# Side-chain changes in an antibody Fv directed at ThiS

A glutamate lying in a strand just ahead of two leucines marks the site studied here on the bacterial thiamine biosynthesis protein ThiS. The binder is an antibody Fv. Nothing here rests on binding measurements; every structure and effect is predicted.

Target sequence: MDLFVNGVKETAEPCTIDQLVARKGLAPGALVVELNQQIIKQEQWSITPLKDGDRLELLSFVGGG

Starting Fv: VH: QVQLQQPGAELVKPGASVKLSCKASGYVSLLIEFHWVKQRPGRGLEWIGRILLYNGDTKYNEKFKSKATLTVDKPSSTAYMQLSSLTSEDSAVYYCARPHSAGRVLLDYWGQGTTVTVSS VL: QAVVTQESALTTSPGETVTLTCRSSTGAVTTSNYANWVQEKPDHLFTGLIGGTSNRAPGVPARFSGSLIGNKAALTITGAQTEDEAIYFCALLYDGVLVFGGGTKLTVL

The predicted pose of the binder on its target:
């Protein structure tokens, strides 16, 4: 499937938000996730599947980068 | 297509306050920040501060910490900057700018600027 | 407070390669300074070109590239065009605070 992550298109295997975050090596507690203009709380990541064409924005509290 | 809408001009009296607006249009992530920048002739650009849309967190240039107050209205994707205790030194063009996406090019889209004139 | 320094003016010709630099008073510019480049054209028309040292904004022509050269941030225009005549500002990030350089006036003759 094709995703847009922070405005950059990438190809990914079918996964949930928590699996994508882990695959990218990102610390869950320092991260805010928006899927298709909706903030997704960390407790919902494991039950939120990603679909072809989904737009994710990932914001780390450490700042830009 | 216009990405950031600012009013063109504000004429204000010394000692007053003014509240400038910056409305984002199109697809707008909640995880973007709005930056505010001051330009006076011959003085280049000065970064005032930034505010995150989704939670209102701010960071200010120390020089402007007592002059500017940044706020946002999340439902309308609109950022505001209030300038207080206006003097002639505050007469300038004030821009807002934002990234296209979180954590990428920080100053990607710019508004047309609001010209603030502080009349004596 | 950090001071960010740019060439005040540079002249180039159409088709030439020109490099603008951005120096920090605090030392070598690194990726942590998250260098941004902004173009100002007449009538205060501002557009972002580069962020995070080398990331091109969407829609920016490929002739614009960003890098670190000799302890400075650099903007390179490979094959300059007459419409590239503008003022170019860099901005460097220091602990969450952006600091602009004085701007470089690029003339294309």

The prefixes H: and L: denote the binder's heavy and light chains, numbered sequentially, and unprefixed residues belong to the target. Each mutant is compared with the parent sequence, the best design so far.

At the outset, CDR-H1 supplies most contacts. H:Y27 rests against Q37 and R55, H:S29 hydrogen-bonds to E34, and H:L31 lies among V32, E34, I39, E57 and L59. The backbones of H:V28, H:L30 and, in CDR-H3, H:A102 bond to Q37, E34 and the strand glutamate E57, respectively.

## 1. H:S29N

Against the parent sequence, H:S29N is predicted to bind about equally well. Serine bonds to E34 and touches E57, whereas the longer asparagine bonds to E57 instead. H:L30 and H:L31 add contacts with E34, including a backbone bond from H:L31, which also reaches V33. These changes appear to balance, and serine stays.

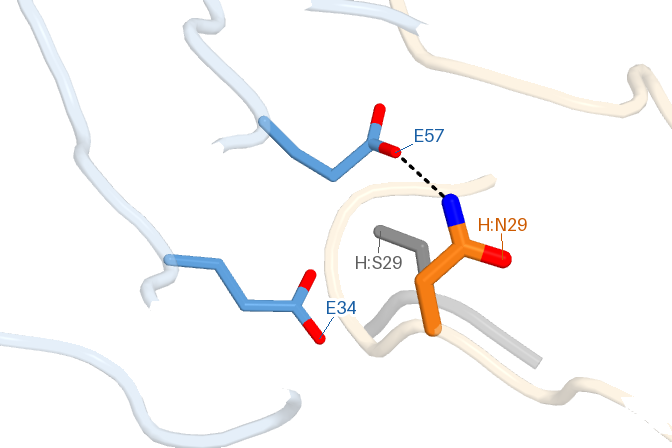
H:S29N near E34 and E57, with the old side chain gray, the new one orange and target residues blue. Only one of the repeated predictions is pictured each time, with dashes for its possible hydrogen bonds; a bond that most other predictions lack is treated as absent in the text.

## 2. H:S29T

Predicted affinity is retained with H:S29T. Threonine touches E57 but loses the bond to E34, while H:L30 and H:L31 make the same gains as with asparagine. The serine's bond therefore seems replaceable. The parent sequence is unchanged.

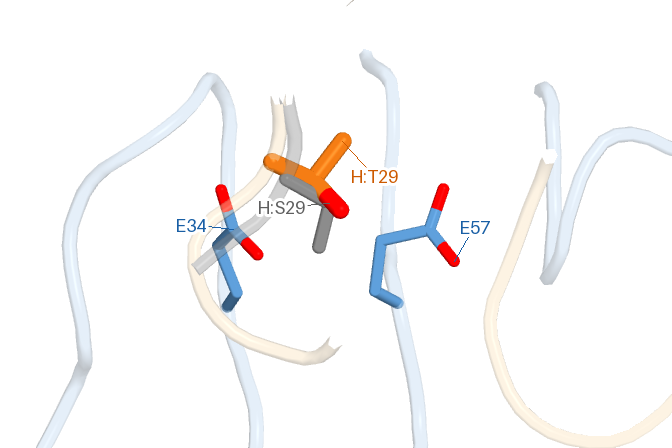
H:S29T with E34 and E57.

## 3. H:E33D

With H:E33D, affinity will probably increase. This CDR-H1 substitution keeps the negative charge on a shorter side chain. Neither residue contacts the target steadily, so contacts do not explain the gain. The mutant becomes the parent sequence.

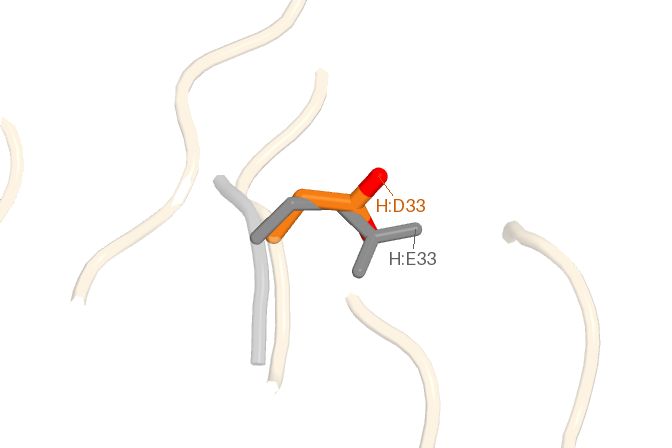
H:E33D, with no target residue close enough to draw.

## 4. H:Y27E/H:R50F/H:Y54L

The predicted effect of H:Y27E/H:R50F/H:Y54L is strongly unfavorable, and the mutant cannot be placed reliably on the target. In the parent sequence, H:Y27 now also bonds to E57. In CDR-H2, H:R50 bonds to the G65 backbone and H:Y54 touches V32. Two rings and a hydrogen-bond donor go together, and the new glutamate could repel E57, so no single cause stands out.

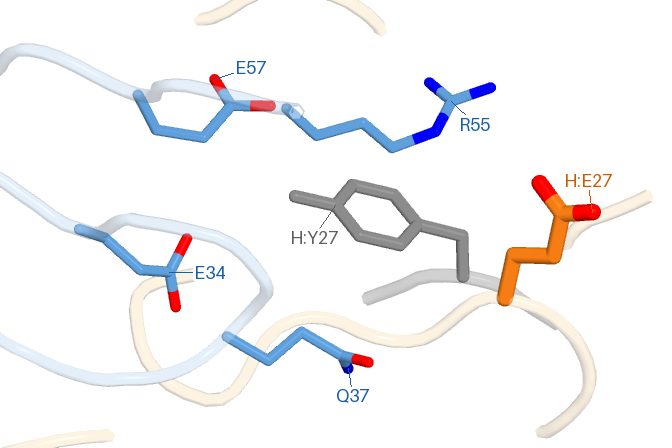
H:Y27E laid onto the earlier design's pose, with E34, Q37, R55 and E57.

## 5. H:L52F/H:S101T

H:L52F/H:S101T is predicted to bind less well than the parent sequence. In CDR-H2, phenylalanine presses against L59, which leucine only grazes. In CDR-H3, threonine keeps the serine's bond to the N6 backbone and adds contact with E57. The extra contact brings no benefit, perhaps because one of the bulkier residues fits poorly.

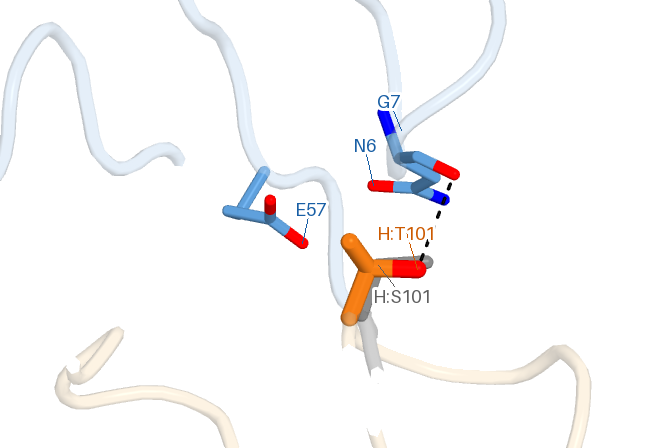
H:S101T with N6, G7 and E57.

## 6. H:S29D/H:L52F/H:Y54F

Predicted affinity falls sharply with H:S29D/H:L52F/H:Y54F, and no dependable binding mode emerges. Aspartate would place a negative charge between E34 and E57, where neutral serine, asparagine and threonine are tolerated. Repulsion is plausible, but the mutant also enlarges the residue beside L59 and removes the hydroxyl from the ring at V32.

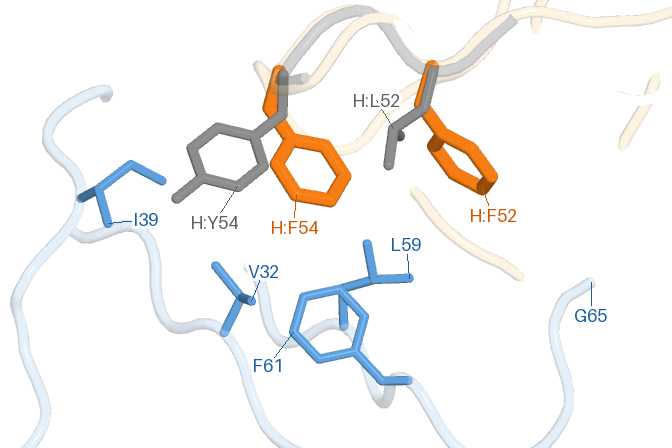
H:Y54F and H:L52F laid onto the earlier design's pose, with V32, I39, L59, F61 and G65.

## 7. H:R104L

With H:R104L, affinity will probably decrease. Neither side chain at this CDR-H3 position holds a steady target contact, although H:L30 loses touch with I39. The cause is unclear; the arginine's charge may help at a distance on this acidic target.

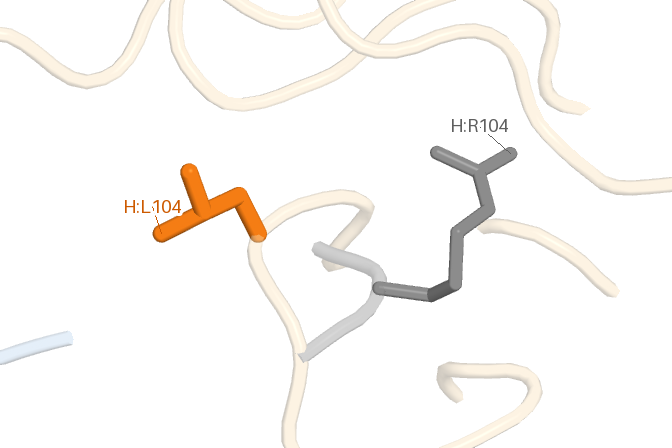
H:R104L, with no target residue within drawing range.

## 8. H:Y27L/H:S101R

H:Y27L/H:S101R is computed to be unfavorable. Arginine keeps the N6 backbone bond, reaches G7 and forms a salt bridge with E57. Leucine, however, only brushes Q37 and gives up the tyrosine's contacts with R55 and E57. The Fv shifts, losing the backbone bonds from H:V28 to Q37 and H:A102 to E57, along with the contact between H:L30 and I39. The salt bridge apparently cannot offset these losses.

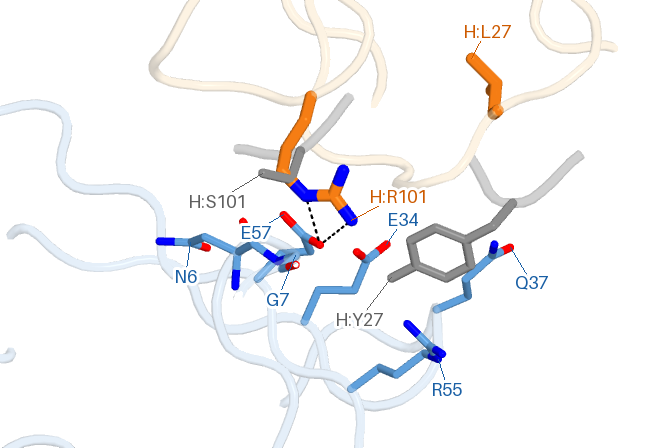
H:S101R and H:Y27L with N6, G7, E34, Q37, R55 and E57.

## 9. L:Y94I/L:G96D

L:Y94I/L:G96D is predicted to bind better than the parent sequence. Neither CDR-L3 position contacts the target steadily, before or after. H:R104 gains a hydrogen bond to the G64 backbone in the target's tail, suggesting an indirect effect through CDR-H3. Both substitutions are carried forward.

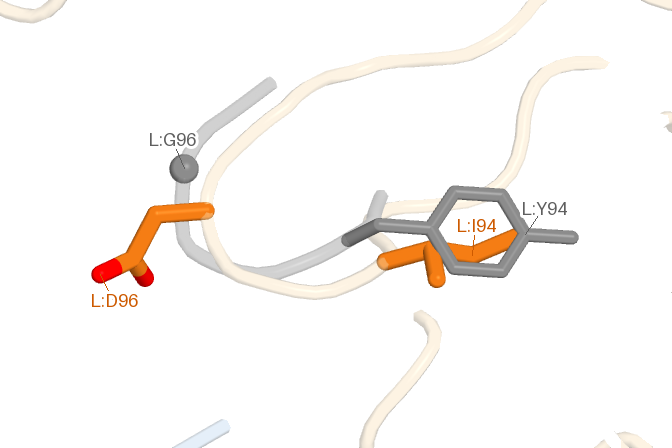
L:G96D and L:Y94I, with no target residue near enough to show.

## 10. H:S101N/H:R104Y/L:I94Y

Predicted affinity is greatly diminished with H:S101N/H:R104Y/L:I94Y. Asparagine preserves the N6 contacts, the restored light-chain tyrosine stays clear of the target, and H:L31 gains contact with I39. H:R104 in the parent sequence bonds to the G63 and G64 backbones and lies along G64 and G65, all of which H:Y104 loses. Release of the tail may contribute, but it is not tested separately.

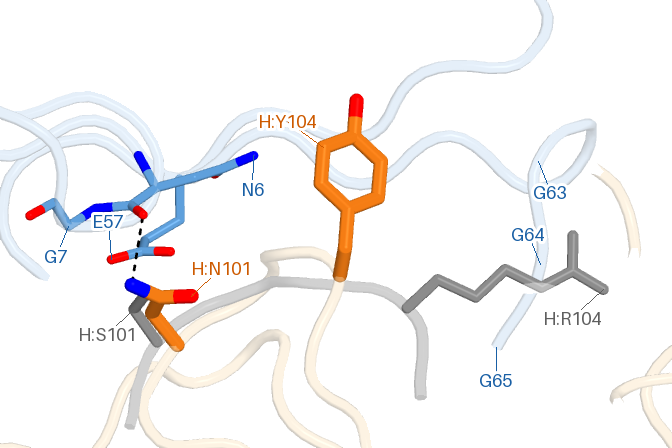
H:S101N and H:R104Y with N6, G7, E57 and G63 to G65.

## 11. H:L53G/H:S101G/H:L106E

With H:L53G/H:S101G/H:L106E, affinity will probably rise. Positions H:53 in CDR-H2 and H:106 in CDR-H3 have no steady target contact in either form. H:G101 gives up the N6 bond and only skims N6, G7 and E57. H:R104 loses its tail bonds and H:S29 its contact with E57.

In exchange, H:I32 meets E57, H:Y54 meets F61 and H:H100 meets G7. The glycines may let the loops settle closer, though no substitution can be credited individually. All three enter the parent sequence.

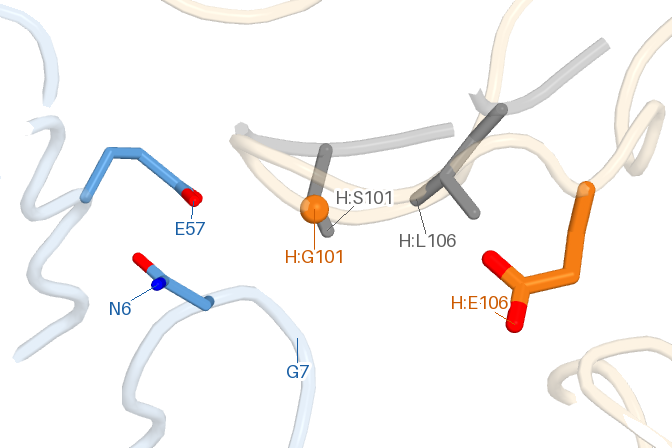
H:S101G and H:L106E with N6, G7 and E57.

## 12. H:Y27R/H:L30I/H:L31V

H:Y27R/H:L30I/H:L31V is computed to be highly unfavorable, and its placement is uncertain. Arginine replaces the ring spanning Q37, R55 and E57 and could repel R55. The β-branched residues might disturb the H:L30 backbone bond to E34 and underfill the space H:L31 occupies among V32, I39 and L59.

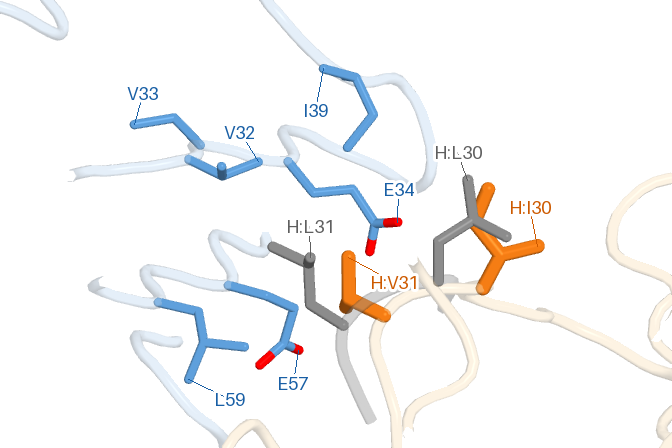
H:L31V and H:L30I laid onto the earlier design's pose, with V32, V33, E34, I39, E57 and L59.

## 13. H:L31E

H:L31E is predicted to bind far less well than the parent sequence, with no convincing docked arrangement. Here a single substitution accounts for the loss. Leucine covers the nonpolar V32, I39 and L59, flanked by E34 and E57. A carboxylate there would probably be both poorly solvated and repelled by the glutamates.

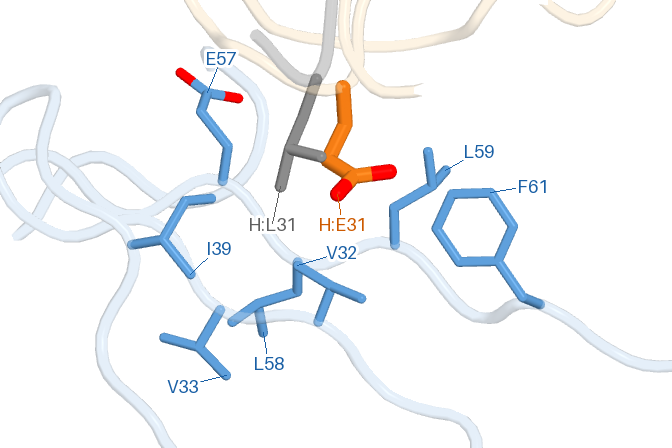
H:L31E laid onto the earlier design's pose, with V32, V33, I39, E57, L58, L59 and F61.

## 14. H:Y27W/H:L52E/H:R104K

Predicted affinity drops steeply with H:Y27W/H:L52E/H:R104K, leaving the complex ill defined. Tryptophan is aromatic but lacks the hydroxyl suited to bonding with E57. H:L52 now lies against L59 and F61, a nonpolar surface that should disfavor glutamate. H:R104 only grazes N6 and V8, making lysine the least obvious cause.

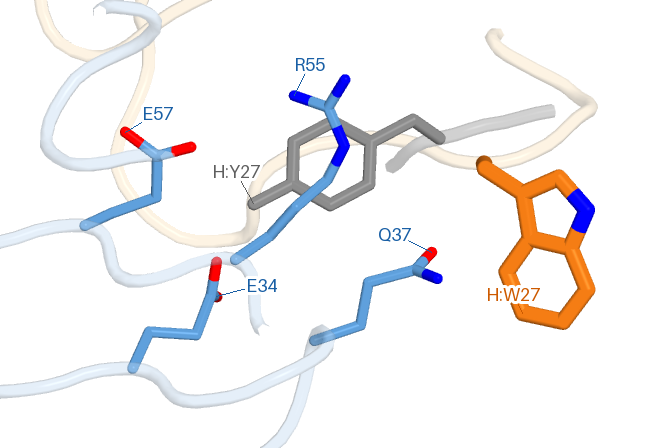
H:Y27W laid onto the earlier design's pose, with E34, Q37, R55 and E57.

## 15. H:Y27L/H:N55G

With H:Y27L/H:N55G, affinity will probably fall a long way, and the Fv finds no trustworthy position. Leucine cannot reproduce the tyrosine's bond to E57, and glycine removes a CDR-H2 side chain that touches F61. Either loss could matter.

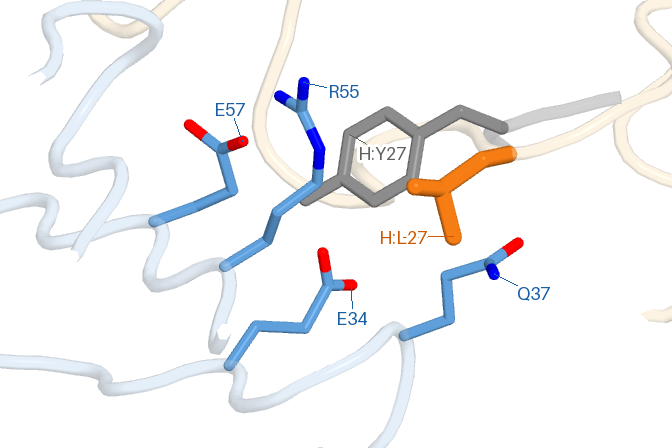
H:Y27L laid onto the earlier design's pose, with E34, Q37, R55 and E57.

## 16. H:Y27N/H:V28D/H:G101R

The computed effect of H:Y27N/H:V28D/H:G101R is severely unfavorable, and the binding geometry is unresolved. Asparagine is probably too short to span Q37, R55 and E57. Aspartate adds charge where the H:V28 backbone bonds to Q37, and arginine adds bulk near N6 and G7.

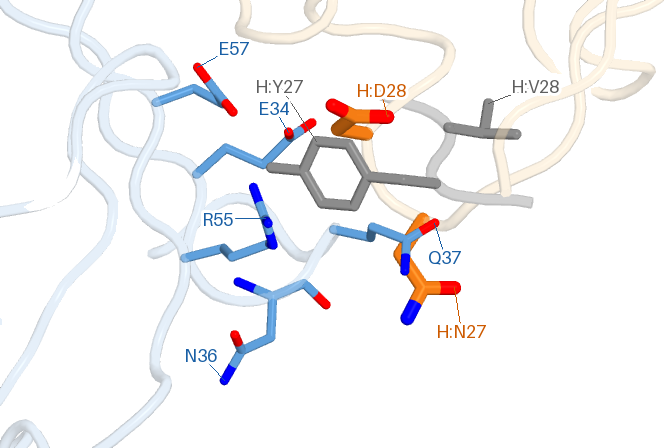
H:Y27N and H:V28D laid onto the earlier design's pose, with E34, N36, Q37, R55 and E57.

## 17. H:Y27L/H:L30I/H:G101P

H:Y27L/H:L30I/H:G101P is predicted to bind much less well than the parent sequence and cannot be docked with confidence. Besides removing the tyrosine, it adds branching at the residue whose backbone bonds to E34. Proline may also constrain CDR-H3 beside the H:A102 bond to E57. These effects cannot be separated.

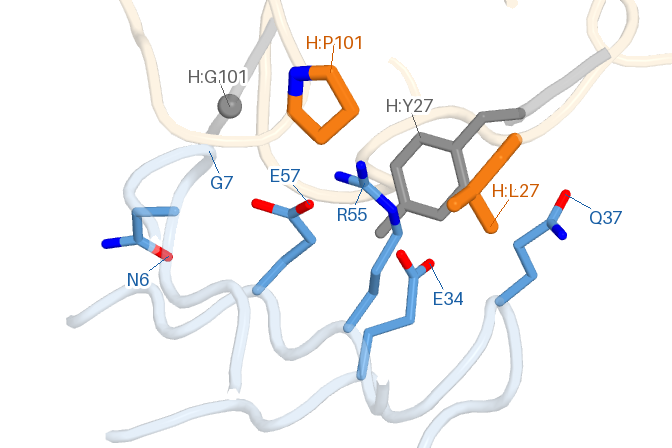
H:Y27L and H:G101P laid onto the earlier design's pose, with N6, G7, E34, Q37, R55 and E57.

## What the target favors

The best design is mutant 11, which carries H:E33D/H:L53G/H:S101G/H:L106E/L:Y94I/L:G96D. It is predicted to bind far better than the starting Fv, through a confidently modelled interface.

Final Fv: VH: QVQLQQPGAELVKPGASVKLSCKASGYVSLLIDFHWVKQRPGRGLEWIGRILGYNGDTKYNEKFKSKATLTVDKPSSTAYMQLSSLTSEDSAVYYCARPHGAGRVELDYWGQGTTVTVSS VL: QAVVTQESALTTSPGETVTLTCRSSTGAVTTSNYANWVQEKPDHLFTGLIGGTSNRAPGVPARFSGSLIGNKAALTITGAQTEDEAIYFCALLIDDVLVFGGGTKLTVL

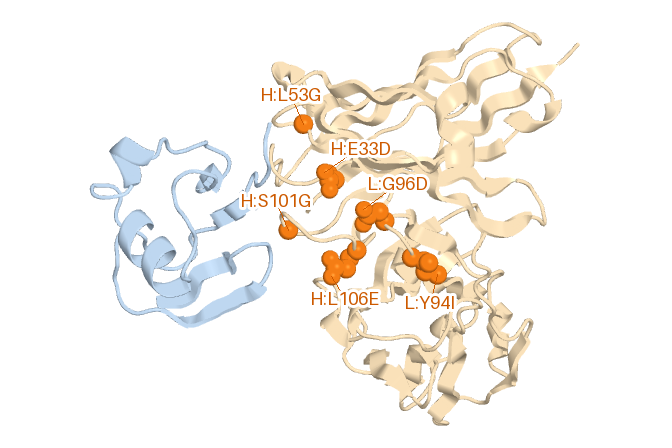
The final complex, with the target pale blue, the binder pale orange and side chains differing from the start as orange spheres.

The predictions favor an interface carried by CDR-H1. H:31 suits a nonpolar leucine against V32, I39 and L59. H:27 appears to suit tyrosine, which covers Q37 and R55 and bonds to E57; every mutant replacing it fares worse, although each carries other substitutions too. H:29 accepts small, neutral polar residues. Backbone bonds from H:V28, H:L30 and H:A102 to Q37, E34 and E57 complete the core.

Around it, the predictions favor H:L52 and H:Y54 on the nonpolar surface around F61, arginine over leucine at H:104 and, tentatively, glycine at H:101. The retained substitutions make little or no direct contact, so further gains may lie in shaping the loops indirectly.

The clearest thing to avoid is negative charge at H:31. Combined substitutions also caution against acidic residues at H:27, H:29 and H:52, and against added bulk at H:52 or H:101, even when it creates new contacts.